Fitting a minibinder to an N-acetyltransferase domain

A site that mixes greasy surfaces with charged side chains poses a chemical problem: a binder must cover the nonpolar parts without stranding charges away from water. Here the target was an N-acetyltransferase domain-containing protein from Gammaproteobacteria, and the binder had 68 residues. All structures and binding outcomes below came from computational prediction, and none was measured experimentally.

Target sequence: MSIKFESRHLKMRQINVSDEDFFKQLHKNPHVTRLCFDTPSDQEIEQRFQSRLPPWCCASHHWLCLTIVDKSTKQKIGITGIIINEGKAEVGYLLAPEHQGKGFATESLEALLLWAQLSWEKQSLRPLYFSAVVTEGNKASERVLTKCGFTFIEQIANAYVIDGVLYDDRIFER

Starting binder sequence: SSEEEVRLALAKAKAMVYRAEHPSFESFVPKGQLRGLIAELRELARRNPGYREALLRAADRLEEIEGR

Predicted complex (target, then binder):
Amino acid sequence: MSIKFESRHLKMRQINVSDEDFFKQLHKNPHVTRLCFDTPSDQEIEQRFQSRLPPWCCASHHWLCLTIVDKSTKQKIGITGIIINEGKAEVGYLLAPEHQGKGFATESLEALLLWAQLSWEKQSLRPLYFSAVVTEGNKASERVLTKCGFTFIEQIANAYVIDGVLYDDRIFER
Amino acid sequence: SSEEEVRLALAKAKAMVYRAEHPSFESFVPKGQLRGLIAELRELARRNPGYREALLRAADRLEEIEGR
Repeated sequence: MSIKFESRHLKMRQINVSDEDFFKQLHKNPHVTRLCFDTPSDQEIEQRFQSRLPPWCCASHHWLCLTIVDKSTKQKIGITGIIINEGKAEVGYLLAPEHQGKGFATESLEALLLWAQLSWEKQSLRPLYFSAVVTEGNKASERVLTKCGFTFIEQIANAYVIDGVLYDDRIFER
Repeated sequence: SSEEEVRLALAKAKAMVYRAEHPSFESFVPKGQLRGLIAELRELARRNPGYREALLRAADRLEEIEGR
């Protein structure tokens, strides 16, 4: 049974084979991937896509990946995802550039957090904690996290390489 | 300088090991970038005898990750 939930303007549903071209476009678009990662090969993108397709539950060792869809236009906005390890949930998202700056990242992330909290509570009495990792300098993502109640916790020096340049990670928690 | 080249290559190797051990939603450790850095580390080891052991150790670690 596939995972899906909604917000005011958006529907999130587990990614499926019909999303392959959209997924590839997101990962190859430099306006999307700037301050996230270097452009992967076609094979690496395909492997990542396939890893997102299996059924997911809170005990899964792979990421839940959800396609974000605008309810009124039916356009694919982006993707969002979560992985849960013993009550610690890491979240992330990517939006297509034409859909950025419209509050959709905040709306979809809030919906993901609420859905995840409710889903977790059905199976566990332990708290669920959220974290997110942002590359230094990505102010737009930090603003989204702050609006969703995340707080900056830690900066990890030289955590990632993008285009031959070392960047720090900034860790946020809720 | 040659010393700065070595320091940068070793820092990149450390970052790639860290990311391989702590993957995130959008992060990648692309195998092409691993192979490129491995080749760079081995070439630097040949040109910089004083850093050879550290450079070859880093290259070996990345090859282990590439083979996963």

The binder presented two helices and the loop between them. Its first helix lay against the target's I156, A159, Y160, V161 and L166, its loop carried F25 and F28 into the site, and its second helix met the target's D38 and E44. Each round made substitutions in the parent sequence, meaning the best binder so far, and was compared with it.

Round 1 combined F25S and F28L, and the variant ranked far lower. In the parent, the binder's F25 filled a pocket formed by the target's W63, C65, I79, T80, G81, G92 and Y93, while F28 rested against the target's H27, F37, P40, E44 and R48. The variant could not be placed reliably. Removing both rings probably left too little nonpolar surface to seat the loop.

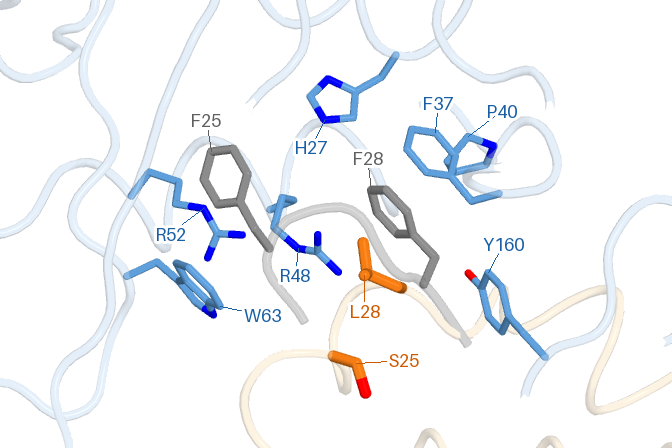
F25S and F28L overlaid on the earlier pose near target F37, R48, W63 and Y160, with old side chains gray, new ones orange and target residues blue. Here and below, any dashes link polar atoms that lie close in one sampled model; only those that persist from model to model count as bonds in the text.

In round 2, R19Y was predicted to impair binding severely. From the first helix, R19 had lain against the target's Y160 and formed a salt bridge with its D169. Tyrosine cannot supply that positive charge, which may explain why no dependable pose emerged.

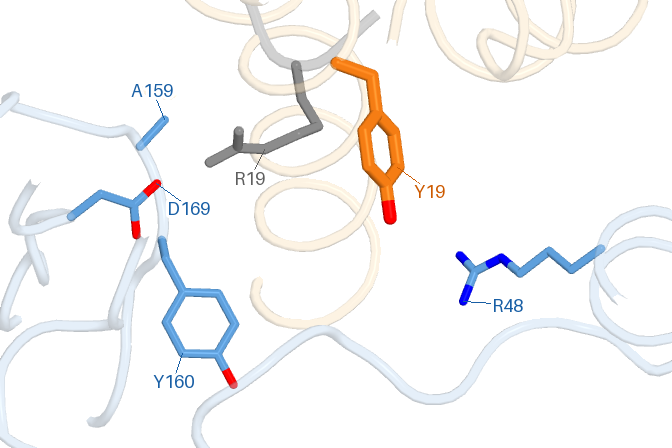
R19Y with target R48, A159, Y160 and D169.

Round 3 tried K31Y, which ranked about level with the parent and was not kept. In the second helix, position 31 retained its backbone hydrogen bond to the target's E44, and the ring added packing against that residue. Meanwhile the binder's Q33 stopped packing against the target's D38, perhaps offsetting the gain.

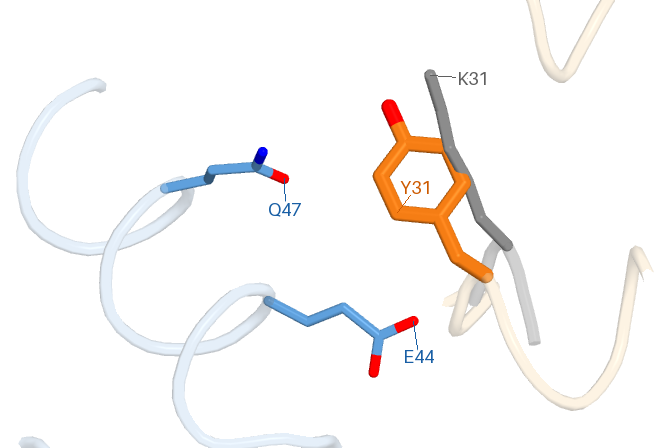
K31Y with target E44 and Q47.

With G36A, round 4 came out far ahead in the prediction and supplied the new parent sequence. Neither residue at this second-helix position touched the target consistently, although the binder's M16 now reached the target's V161. Alanine favors a helix much more than glycine does, so the benefit plausibly came from a steadier binder fold.

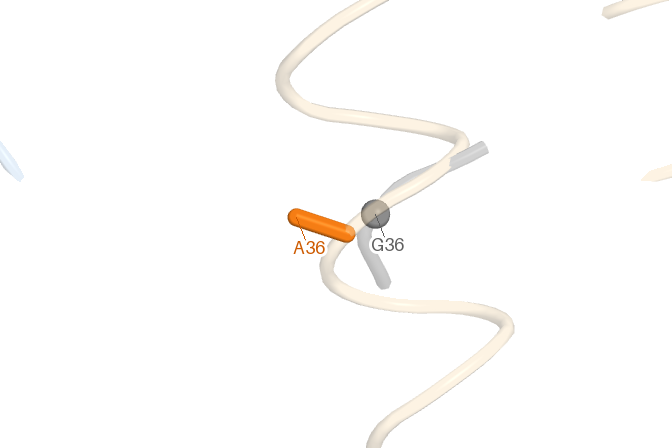
G36A, with no target residue close enough to draw.

Round 5 paired A11L with K31N and ranked lower. In the first helix, leucine made real contact with the target's L166, which alanine had only grazed. N31 kept the backbone hydrogen bond to the target's E44 but lacked the packing that lysine made in this parent, and the binder's Y18 lost contact with the target's I156. The cost could not be assigned to either substitution alone.

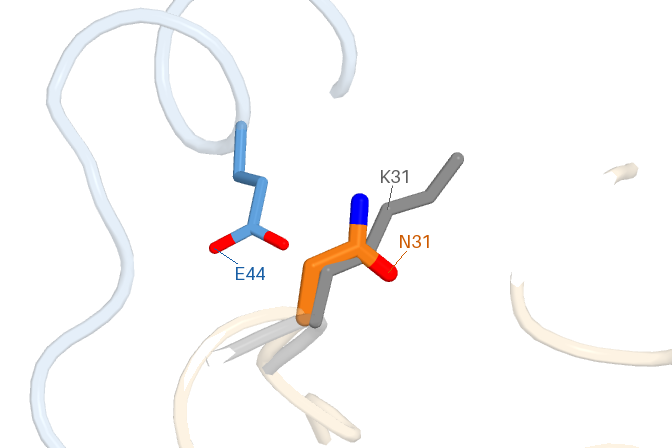
K31N with target E44.

K12I and Q33H, in round 6, were together predicted to stabilize the complex, and both were carried forward. On the first helix, I12 kept lysine's packing against the target's V161 and L166 while giving up a hydrogen bond to the backbone of its G164. H33 lay against the target's D38 as glutamine had, and the binder's M16 contact disappeared. An uncharged side chain should suit valine and leucine neighbors, but either substitution might have supplied the gain.

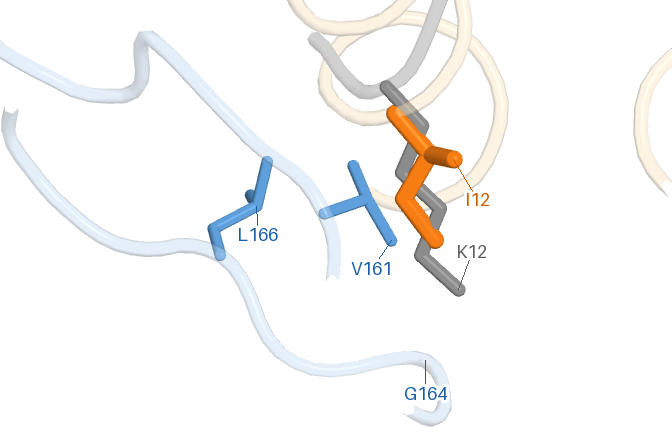
K12I with target V161, G164 and L166.

Round 7 replaced both loop prolines, through P23K and P30L, and fell far behind in the prediction. The binder's P23 had only brushed the target's E90, whereas P30 had sat against its D38 and P40. The variant found no convincing placement. Proline restricts the backbone, so losing both may have left the loop too flexible.

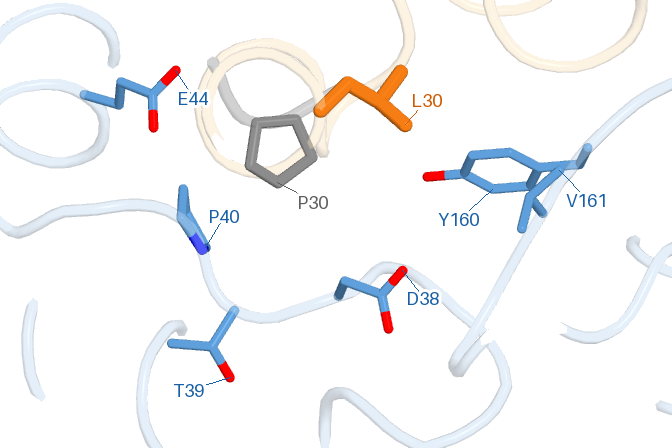
P30L overlaid on the earlier pose, with target D38, T39, P40 and E44.

Y18Q was predicted to destabilize the complex in round 8. The tyrosine on the first helix had covered the target's I156 and A159, while glutamine made no lasting contact. A flexible, polar side chain was probably a poor replacement for a broad ring on this nonpolar patch.

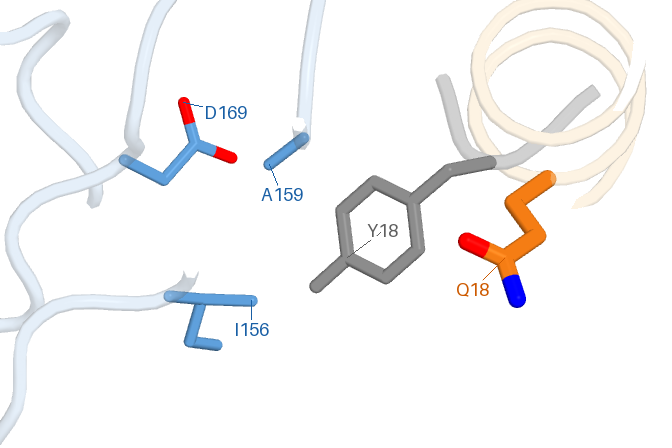
Y18Q with target I156, A159 and D169.

In round 9, K31T ranked far lower. Threonine retained the backbone hydrogen bond to the target's E44 and even added another hydrogen bond to it, but lost lysine's packing. Asparagine had also lacked that packing, while the tolerated tyrosine provided it, suggesting that reach mattered more than charge. Threonine's branching near the backbone may also have strained the helix.

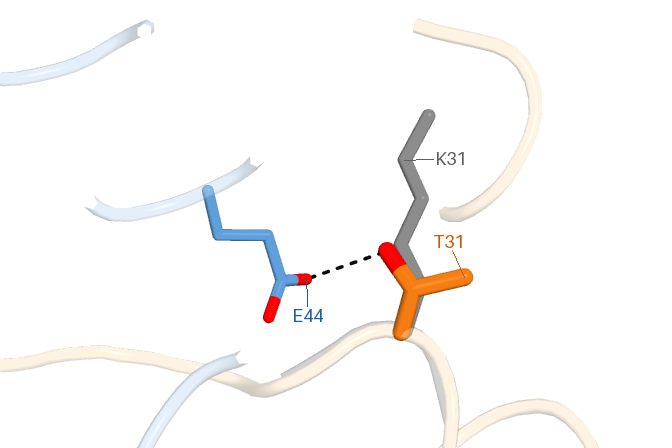
K31T with target E44.

Round 10 tested F25L alone, and the prediction was a severe impairment of binding. The phenylalanine had filled the target pocket around W63, I79 and Y93, with its backbone hydrogen-bonded to the target's R52. Leucine gave no trustworthy pose. Being hydrophobic was apparently insufficient, and the pocket seemed to need the ring's size and flatness.

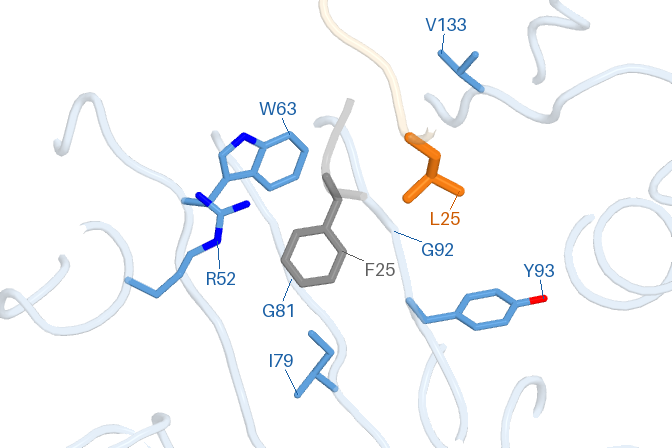
F25L overlaid on the earlier pose, with target R52, W63, I79 and Y93.

Y18R with P30L came out behind in the prediction for round 11. The binder's R18 kept contact with the target's I156 and formed a salt bridge to D169, but left A159. L30 touched the target's D38, P40 and now E44, while the binder's K31 lost its packing on E44. The new contacts evidently did not repay the losses, although P30L here proved compatible with a defined pose.

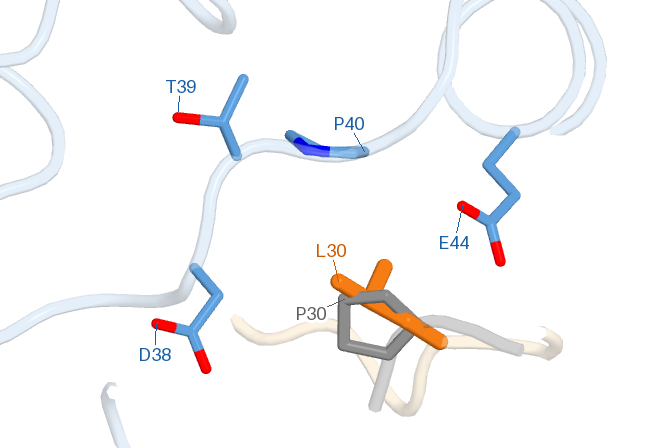
P30L with target D38, T39, P40 and E44.

Round 12 brought P30T and H33Q, which were predicted to destabilize the complex greatly. Threonine still touched the target's P40 but no longer its D38, while Q33 both packed against D38 and hydrogen-bonded to it. Such modest contact changes did not explain so large a drop, and lost loop rigidity was one possible cause.

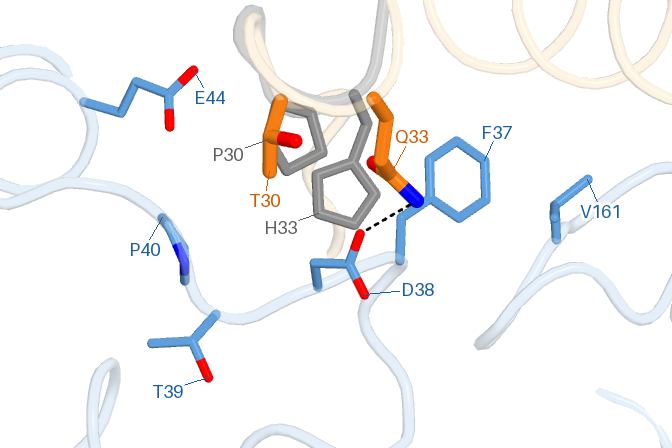
P30T and H33Q with target F37, D38, P40 and E44.

In round 13, Y18L plus F25Y ranked far lower. With no reliable pose, neither the binder's contact with the target's I156 and A159 nor its fit in the W63 pocket could be traced. Tyrosine's hydroxyl may have been hard to bury in that pocket, but the accompanying loss of the ring at position 18 left the cause uncertain.

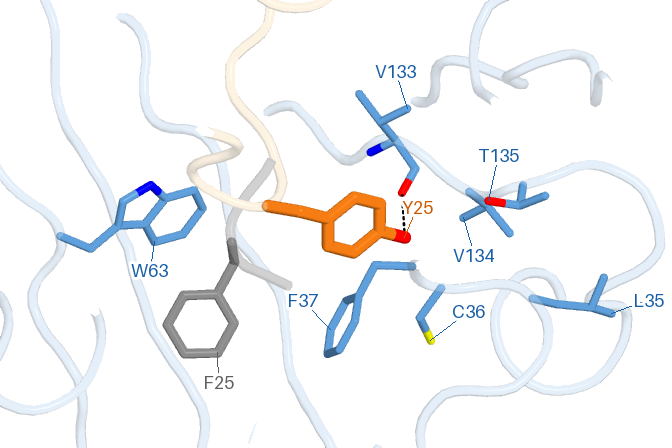
F25Y with target F37, W63 and V133.

S24T, in round 14, was predicted to improve binding and entered the parent sequence. In the loop beside F25, serine had made only glancing contact with the target's W63 and E90. Threonine packed against the target's V133. Its extra methyl group probably supplied a little nonpolar surface while preserving the hydroxyl.

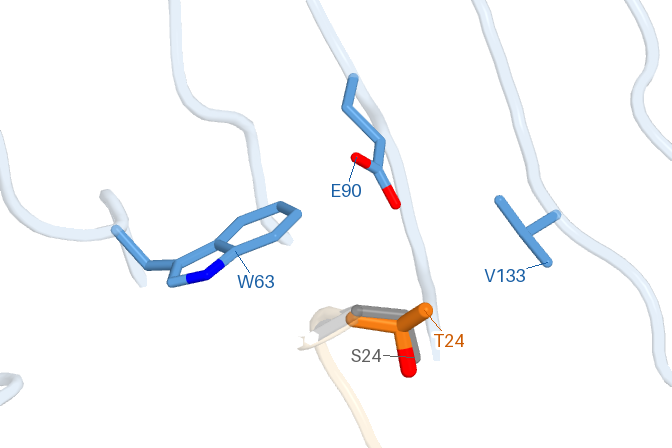
S24T with target W63, E90 and V133.

Round 15 joined P23K to H33Q and ranked lower. Like proline, K23 scarcely reached the target's W63 and E90. Q33 again hydrogen-bonded to the target's D38, and the binder's E26 gained a backbone hydrogen bond to the target's R48. The contacts did not account for the decline, which might have reflected a looser loop or the loss of histidine.

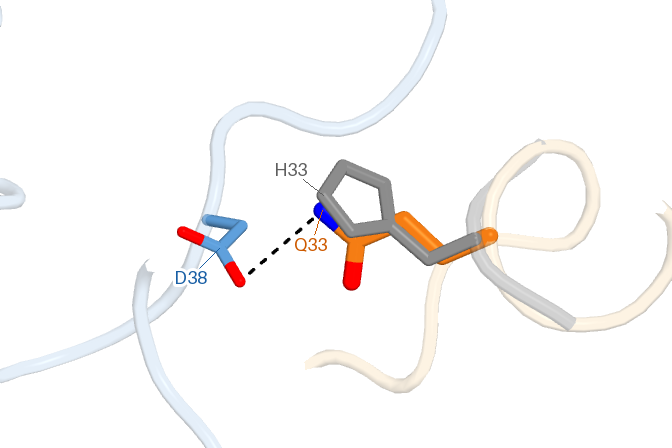
H33Q with target D38.

For round 16, F25M and F28L put the variant far behind in the prediction. Neither the W63 pocket nor the target surface around F37 and P40 retained its aromatic partner, and the pose became uncertain. Methionine and leucine are both greasy, so shape again seemed important, though F28L was never tested alone.

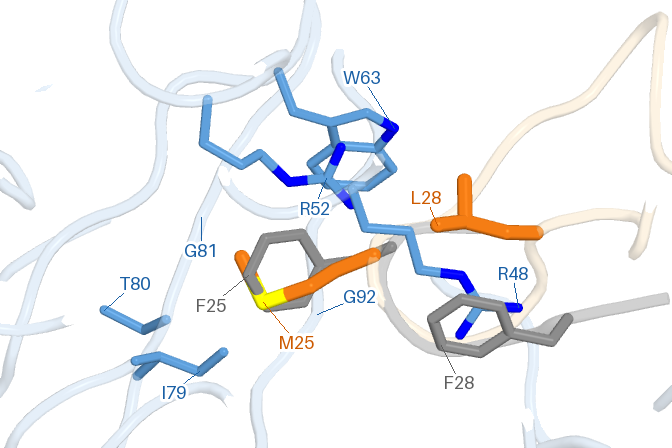
F25M and F28L with target R48, R52, W63 and I79.

E26K left the ranking essentially unchanged in round 17 and was not adopted. In this parent, the loop glutamate only skimmed the target, near F37, R48 and L94. Lysine packed against the target's C36 and F37 and hydrogen-bonded to the backbone of its Y93. The position apparently tolerated either charge.

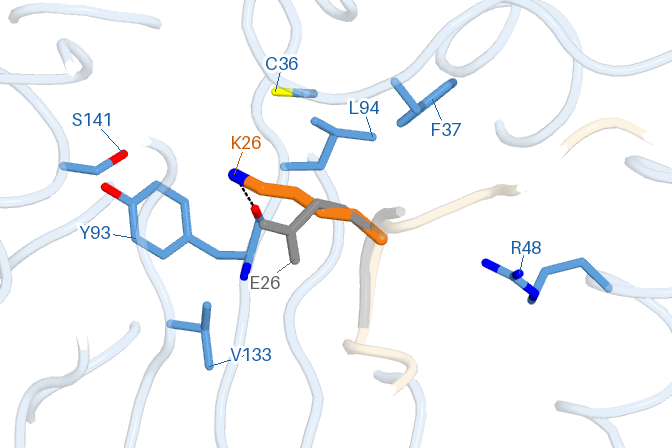
E26K with target C36, F37 and Y93.

Round 18 combined Y18R and H33Q, which were predicted to impair binding. This time R18 made no persistent contact, abandoning the target's I156 and A159, so its earlier salt bridge looked unreliable. Q33 regained its hydrogen bond to the target's D38, and the binder's E26 formed one to the backbone of the target's Y93. As with Y18Q, uncovering the nonpolar patch was a likely cost.

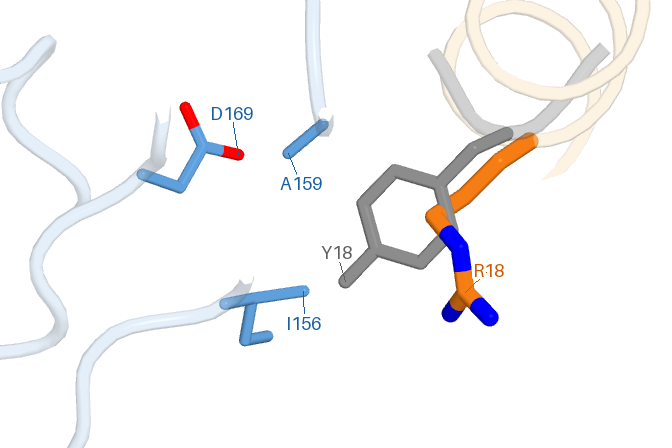
Y18R with target I156, A159 and D169.

The best design overall came from round 14 and carried K12I, S24T, Q33H and G36A. It ranked far higher than the starting binder, with a confidently predicted interface.

Final binder sequence: SSEEEVRLALAIAKAMVYRAEHPTFESFVPKGHLRALIAELRELARRNPGYREALLRAADRLEEIEGR

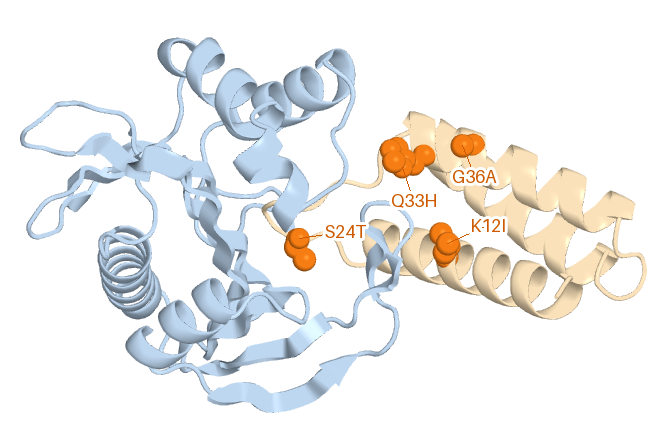
The final complex, with the target pale blue, the binder pale orange and side chains that differ from the start as orange spheres.

For this target, the predictions favored a loop that placed F25 in the target's W63 pocket, F28 against its F37 and P40, and T24 against its V133. On the first helix, they favored aromatic Y18 over the target's I156 and A159, and positively charged R19 beside its D169. On the second, they favored a side chain at position 31 long enough to lie against the target's E44, and helix-forming alanine at position 36. I12 and H33 were favored as a pair, while support for F28 and the loop prolines came only from combined substitutions. The changes to avoid were replacing the F25 ring, removing the R19 charge, putting short polar residues at position 31, and trading packing for extra hydrogen bonds or salt bridges.